Mutants of a nanobody against a MarR family regulator

The target was a MarR family transcriptional regulator from Gammaproteobacteria: MVAIRQITRGIDLYSKKMSKDFGLTSPQLMLMRTIQRDNHVTIRQLSEKTNMSQATATIILDRLEARGRVVRIRNQQDKRKVHALLTESGQQMLAQEPSILQPGFLEQFQALEIWEQNLILSSLQRLSSMMNTQD

The starting nanobody, numbered sequentially along its chain, was: QVQLQESGGGLVQAGGSLRLSCAASGSTSSIRVFGWYRQAPGKEREQVAGISLSGSTYYADSVKGRFTISRDNDTVYLQMNSLKPEDTAVYYCAALAAYRDDTEAVYRYWGQGTQVTVSS

Modelled complex:
Amino acid sequence: MVAIRQITRGIDLYSKKMSKDFGLTSPQLMLMRTIQRDNHVTIRQLSEKTNMSQATATIILDRLEARGRVVRIRNQQDKRKVHALLTESGQQMLAQEPSILQPGFLEQFQALEIWEQNLILSSLQRLSSMMNTQD
Amino acid sequence: QVQLQESGGGLVQAGGSLRLSCAASGSTSSIRVFGWYRQAPGKEREQVAGISLSGSTYYADSVKGRFTISRDNDTVYLQMNSLKPEDTAVYYCAALAAYRDDTEAVYRYWGQGTQVTVSS
Repeated sequence: MVAIRQITRGIDLYSKKMSKDFGLTSPQLMLMRTIQRDNHVTIRQLSEKTNMSQATATIILDRLEARGRVVRIRNQQDKRKVHALLTESGQQMLAQEPSILQPGFLEQFQALEIWEQNLILSSLQRLSSMMNTQD
Repeated sequence: QVQLQESGGGLVQAGGSLRLSCAASGSTSSIRVFGWYRQAPGKEREQVAGISLSGSTYYADSVKGRFTISRDNDTVYLQMNSLKPEDTAVYYCAALAAYRDDTEAVYRYWGQGTQVTVSS
């Protein structure tokens, strides 16, 4: 349990630093990267891919839109479908390569032997499964 | 295309107020976001406020509580209260437009800018 608390604290502290340095929260970054990766994503797809509710995704998109990072547009063929686009400002922000995790962490993880990377990943996946068992 | 025309800039004493206006014309139905930006001498242009069609607003930390963005159809306003000498800059209106055609690109349009000078 201590290790989980230390991991959670590390993520939280870095999220506060990222907000201060880049003006982004971790959920904002996750949504922007998903939009960048999966062009023309709908709000439903965004919520599924980022593991957040559609209501939460909508609130975050509203903030990104007012900040000029994202715009939403209705599909011409089916006006019920709304998809998100990154603005040039949003693209430039992502080009600075902000990370949900410290850059040093990612570099250290990638330098590990494959067997150790797999061990860590497997352990985290099992813990994530345990935490989301219900449903 | 979208054209933007700012007005309301000028010289004001510290602690005073100004209200900037920006009228949009042209393909205004494509506008998704209005914003106000400023550029002080020797500095990069920065966004000070934004407003989306849903009414969600953004303010830079340096102006929160002093500036209010609002929109009435194709006109956007920036109410600037408790002005400081640090607010001296050229203020630009901006509009982000997205078209549903094959391009589906996001375009940013700028006004010519209006000078705001805050004297101590």

All structures here were modelled rather than measured, so every effect on binding should be read as a prediction.

The first mutant changed nanobody Gly50 to Leu in CDR2, where the glycine only grazed Ala66 in a target helix. The swap was predicted to be strongly deleterious, and the starting design was kept. The mutant could not be placed reliably on the target. Glycine has no side chain, so leucine may have demanded space that this spot did not offer.

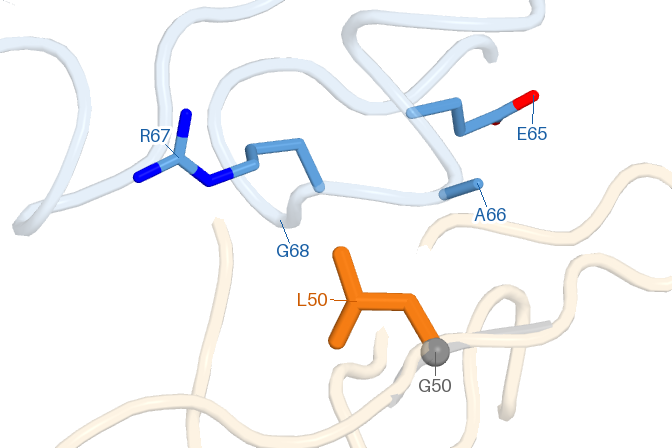
Gly50 to Leu, overlaid on the earlier pose near target Glu65, Ala66, Arg67 and Gly68, with the old side chain gray, the new one orange and target residues blue. Dashes in these pictures mark polar contacts in a single prediction; only those that persist from model to model count as bonds in the text.

In CDR3, nanobody Leu96 rested against target Gly68, Val71 and Thr87, and the next swap was Leu96 to Ile. Predicted binding improved, making this the best design so far. Isoleucine touched the same residues, so the contacts alone did not explain the gain. It branches closer to the backbone and has fewer conformations available, which may have suited this shallow patch.

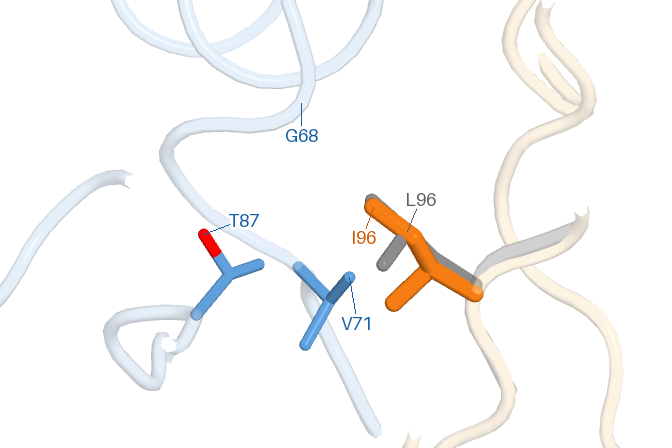
Leu96 to Ile, with target Gly68, Val71 and Thr87.

Two CDR3 swaps came next, Glu104 to Tyr and Tyr107 to Lys. The glutamate had hydrogen-bonded to target His40 and His83 and touched Ile73, while Tyr107 had no consistent partner on the target. The pair was predicted to be beneficial, and both were carried forward. Tyr104 gave up the hydrogen bonds but lay against both histidines, Ile73 and Leu85, and Lys107 stayed clear of the interface. Nanobody Ala98 also met Ile73, while nanobody Arg100 left target Arg74. A ring covering this partly hydrophobic surface was a plausible source of the gain, though neither swap was tried alone.

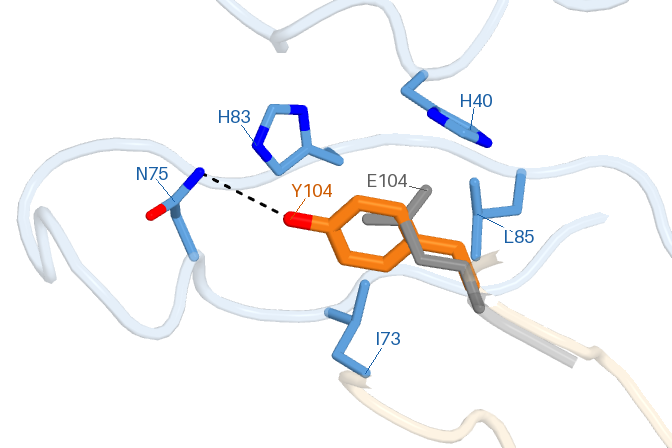
Glu104 to Tyr, with target His40, Ile73, Asn75, His83 and Leu85.

Back in CDR2, Ser52 to Tyr was combined with Tyr58 to Ser. Ser52 had sat against target Glu65, and the Tyr58 ring against Ala66 and Arg67. Predicted binding was sharply reduced, and both swaps were dropped. No dependable complex emerged. The new ring at 52 may have crowded the helix, the missing ring at 58 may have removed support, or both.

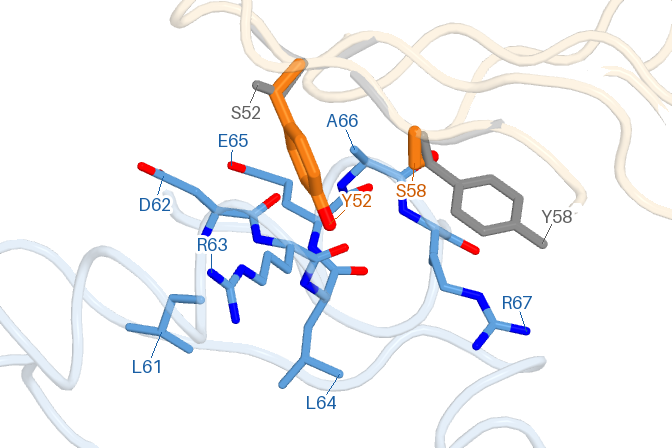
Ser52 to Tyr and Tyr58 to Ser, overlaid on the earlier pose beside target Leu61 through Arg67.

A single swap, Tyr58 to Trp, then enlarged the ring lying on target Ala66 and Arg67. This was predicted to be highly deleterious and was not kept. The model gave no trustworthy binding arrangement. Aromatic character was evidently not enough, and the larger ring may have been hard to accommodate with CDR2 as it then stood.

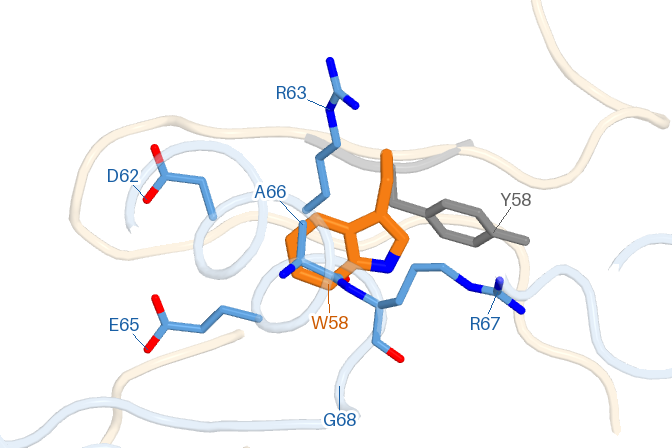
Tyr58 to Trp, overlaid on the earlier pose near target Asp62, Arg63, Ala66 and Arg67.

The next mutant paired Leu53 to Ser in CDR2 with Arg108 to Thr in CDR3. Leu53 had made no lasting contact with the target, whereas Arg108 had hydrogen-bonded to the backbone of target Gly68. With predicted binding improved, this became the best design so far. Thr108 lost that bond, but Ser53 bonded to target Glu65 through both backbone and side chain. Nanobody Ser52 and Ser54 gained hydrogen bonds to target Asp62, Ser52 also reached Ala66, and Ser56 no longer leaned on Asp62 as before. Small hydroxyl groups are good partners for carboxylates, so this network probably helped, although the share of each swap remained unknown.

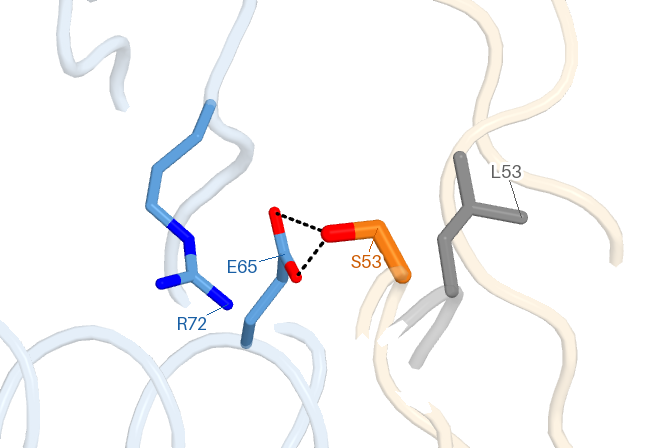
Leu53 to Ser, with target Glu65 and Arg72.

Nanobody Tyr104, which covered target His40, Ile73, His83 and Leu85, was the site of the following swap, Tyr104 to Trp. The change was predicted to be neutral, so tyrosine stayed. Tryptophan met the same residues, suggesting that the site had room for a larger ring but nothing more to offer it.

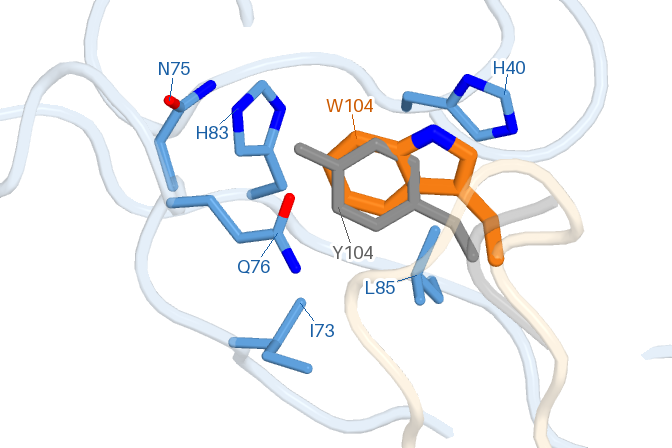
Tyr104 to Trp, with target His40, Ile73, His83 and Leu85.

Ile96 to Leu was then tried with Ala98 to Lys, both in CDR3. Ile96 had touched target Gly68, Val71 and Thr87, and Ala98 had touched Ile73. Predicted binding was reduced, and neither swap was retained. Both new residues kept the same partners, but nanobody Arg100 lost target Ile73 and Gln76, and nanobody Val106 lost Thr87. Nanobody Asp101 gained a backbone hydrogen bond to Gln76. Restoring leucine undid an earlier gain and probably accounted for some of the loss, leaving the effect of the lysine unclear.

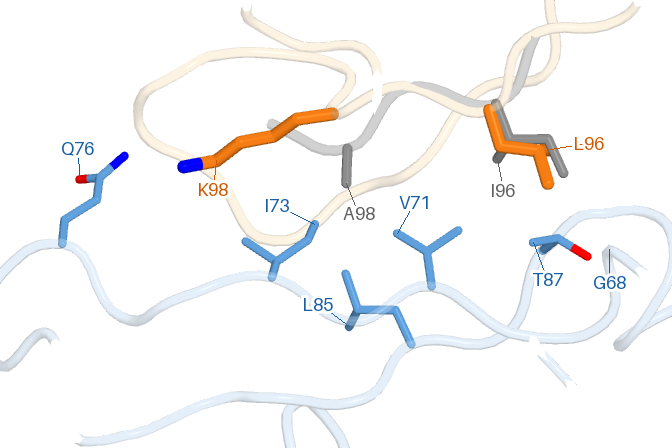
Ile96 to Leu and Ala98 to Lys, with target Gly68, Val71, Ile73, Gln76, Leu85 and Thr87.

Another CDR2 mutant carried Gly50 to Arg and Ser53 to Asp. The glycine had brushed target Ala66, and the serine had hydrogen-bonded to Glu65. The prediction was strongly deleterious, so the best design so far stood. The nanobody found no well-defined position on the target. Arginine may have been too bulky at 50, and aspartate would have set a negative charge beside that of Glu65.

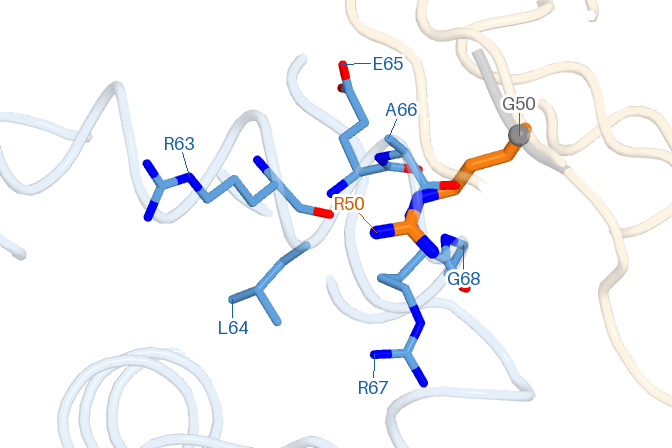
Gly50 to Arg, overlaid on the earlier pose beside target Arg63 through Gly68.

Gly50 to Asp was next combined with Tyr104 to Phe, altering the light contact with target Ala66 and the ring over His40, Ile73, His83 and Leu85. Predicted binding was greatly reduced, and the mutant was set aside. Phe104 preserved the tyrosine's contacts, while Asp50 only skimmed Ala66, Arg67 and Gly68. Gln47 in the nanobody framework moved its hydrogen bond from the backbone of Ala66 to that of Arg67 and stopped resting against Arg67, and nanobody Ser52 lost its bond to Asp62. The disturbance centred on the helix, making Asp50 the likelier cause, though a role for the missing tyrosine hydroxyl could not be excluded.

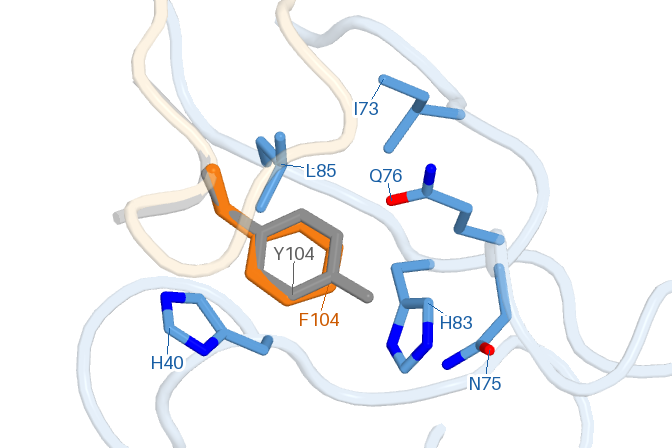
Tyr104 to Phe, with target His40, Ile73, His83 and Leu85.

In CDR1, nanobody Arg32 lay against target Val71. Arg32 to Phe was made together with Ser53 to Thr, at the serine bonded to target Glu65. Together they were predicted to be strongly deleterious and were discarded. Phe32 reached Ile73 as well as Val71, but nanobody Ala98 and Arg100 both lost Ile73, and Arg100 also lost Gln76. Thr53 kept only the backbone bond to Glu65, while nanobody Thr108 gained a bond to target Glu88. The phenyl ring may have displaced CDR3, and threonine's extra methyl may have turned its hydroxyl away from the glutamate.

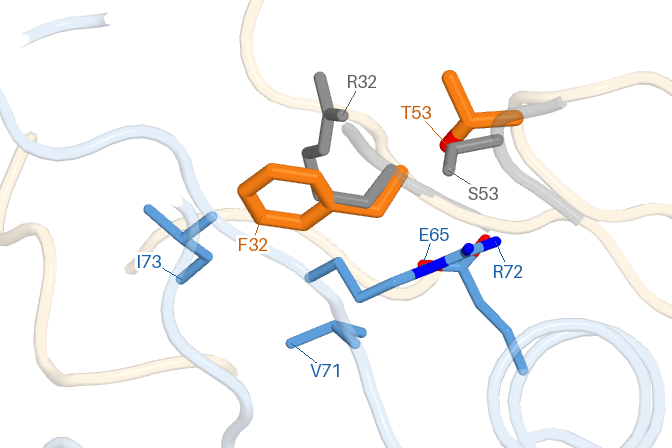
Arg32 to Phe and Ser53 to Thr, with target Glu65, Val71, Arg72 and Ile73.

The following mutant joined Ser52 to Met with Arg100 to Asp. Ser52 had bonded to target Asp62 and touched Glu65 and Ala66, and Arg100 in CDR3 had lain along Ile73 and Gln76. A large reduction in predicted binding ruled the pair out. Asp100 kept its neighbours and added hydrogen bonds to Gln76, and nanobody Ala98 reached Val71. Met52 still touched the helix but made no hydrogen bond, and nanobody Ser53 and Ser54 lost theirs to Glu65 and Asp62. Methionine plausibly pried the serine network loose, though the charge reversal at 100 may have contributed.

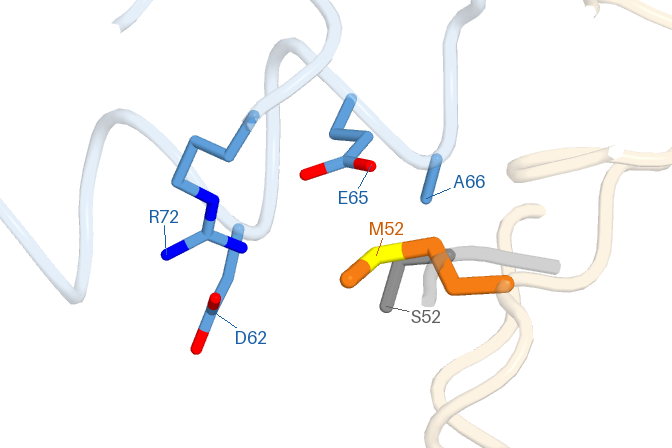
Ser52 to Met, with target Asp62, Glu65, Ala66 and Arg72.

Ser56 to Phe and Tyr58 to Lys came next in CDR2. By this stage Ser56 was hydrogen-bonded to target Asp62, and Tyr58 still covered Ala66 and Arg67. This combination was predicted to be severely deleterious and went no further. Its placement on the target was too uncertain to interpret. Phenylalanine could not have replaced the serine's hydrogen bond, and lysine would have brought a positive charge close to Arg67.

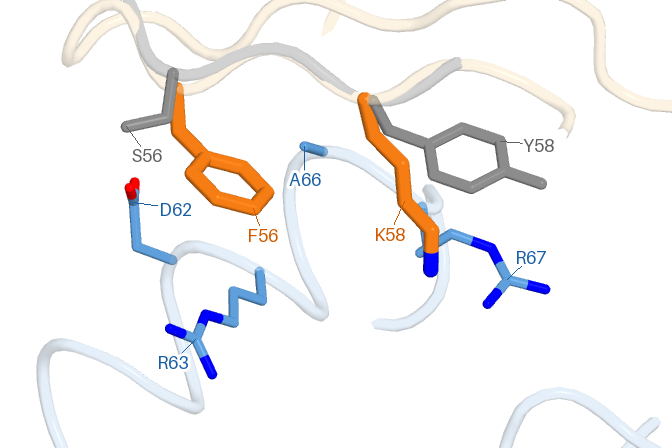
Ser56 to Phe and Tyr58 to Lys, overlaid on the earlier pose near target Asp62, Arg63, Ala66 and Arg67.

Nanobody Ser52 and Ser54, both bonded to target Asp62, were then changed together, Ser52 to Arg and Ser54 to Glu. Predicted binding was far lower, and the serines stayed. The modelling did not settle on a credible complex. Arginine might have paired with an acidic target residue but was perhaps too long for the space, while Glu54 risked repulsion from Asp62.

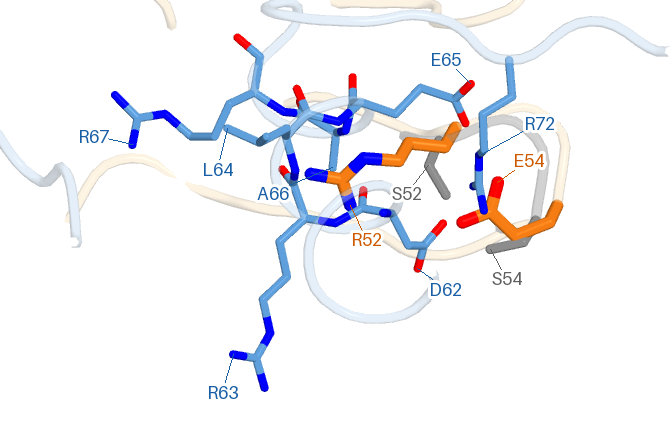
Ser52 to Arg and Ser54 to Glu, overlaid on the earlier pose near target Asp62, Glu65, Ala66 and Arg72.

Ser52 to Gly was paired with Tyr58 to Trp, removing the hydroxyl bonded to target Asp62 and enlarging the ring on Ala66 and Arg67. Predicted binding was essentially unchanged, and the best design so far was retained. Gly52 made only faint contact with Glu65 and Ala66, and Trp58 took over the tyrosine's partners. Nanobody Gln47 gained a bond to Arg67, while Ser56 touched Asp62 without bonding to it. Since tryptophan alone had been so costly, glycine may have made room for it. However, positions 53 and 108 had also changed since that mutant, so the tolerance could not be assigned to Gly52 alone.

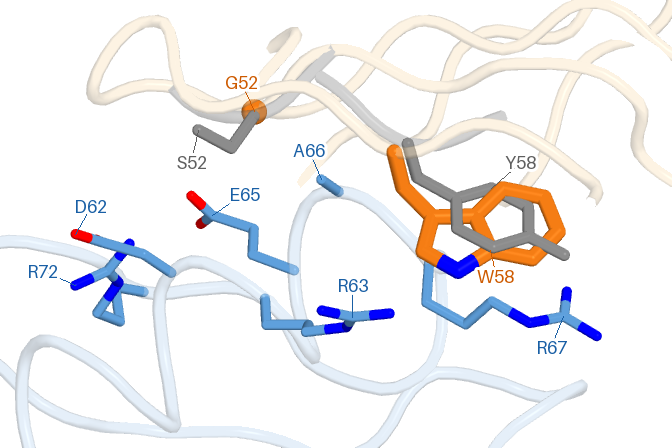
Ser52 to Gly and Tyr58 to Trp, with target Asp62, Glu65, Ala66 and Arg67.

A further mutant combined Arg32 to Gly with Gly50 to Asp, at the nanobody residues that met target Val71 and grazed Ala66, respectively. It was predicted to be strongly deleterious and was rejected. No reliable bound structure was obtained. Gly32 had no side chain to offer Val71, and Asp50 again added bulk beside the helix, so either could have been responsible.

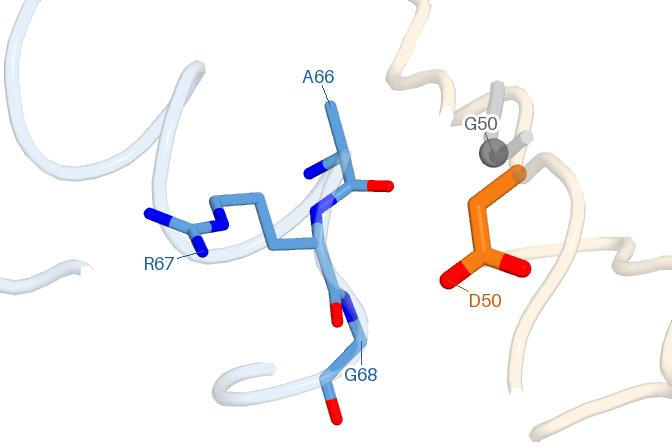
Gly50 to Asp, with target Ala66, Arg67 and Gly68.

The best design overall carried Leu53 to Ser, Leu96 to Ile, Glu104 to Tyr, Tyr107 to Lys and Arg108 to Thr. Its modelled interface was well defined, and its predicted binding was greatly improved over the start.

Its sequence was: QVQLQESGGGLVQAGGSLRLSCAASGSTSSIRVFGWYRQAPGKEREQVAGISSSGSTYYADSVKGRFTISRDNDTVYLQMNSLKPEDTAVYYCAAIAAYRDDTYAVKTYWGQGTQVTVSS

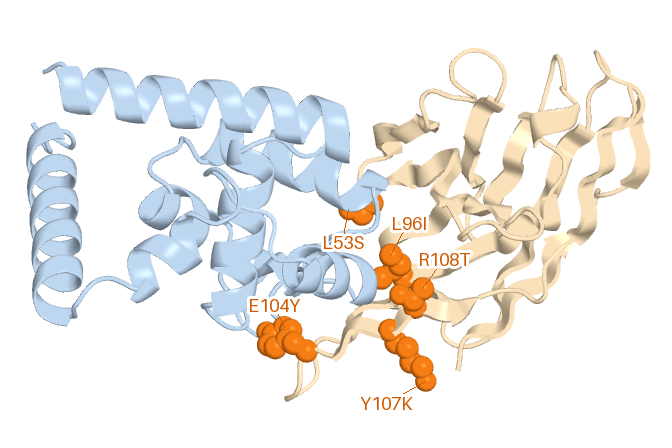
The whole final complex, with the target pale blue, the nanobody pale orange and the side chains that differ from the start as orange spheres.

Against the target's helix, the predictions favored small polar side chains, with nanobody serines at 52, 53, 54 and 56 bonding to target Asp62 and Glu65. Nanobody Tyr58 and Gln47 held target Ala66 and Arg67. On the target's strands and adjoining loops, the predictions favored close-fitting, mostly hydrophobic residues: isoleucine over leucine at nanobody position 96, Val106 against target Val71, Leu85 and Thr87, and tyrosine or tryptophan at 104 over target His40, Ile73, His83 and Leu85. Nanobody Arg32, Val33, Ala98 and Arg100 completed the interface, though none was tested alone.

The main thing to avoid was added bulk or charge where CDR2 met the helix. Every mutant that replaced Gly50 or enlarged Ser52 had much lower predicted binding, as did those that replaced Ser53, Ser54, Ser56 or Arg32, or removed the ring at 58. Most of these carried two swaps, so they are cautions rather than rules for single positions. Tryptophan at 58 was tolerated only in a background that included Gly52, and even there it brought no predicted gain.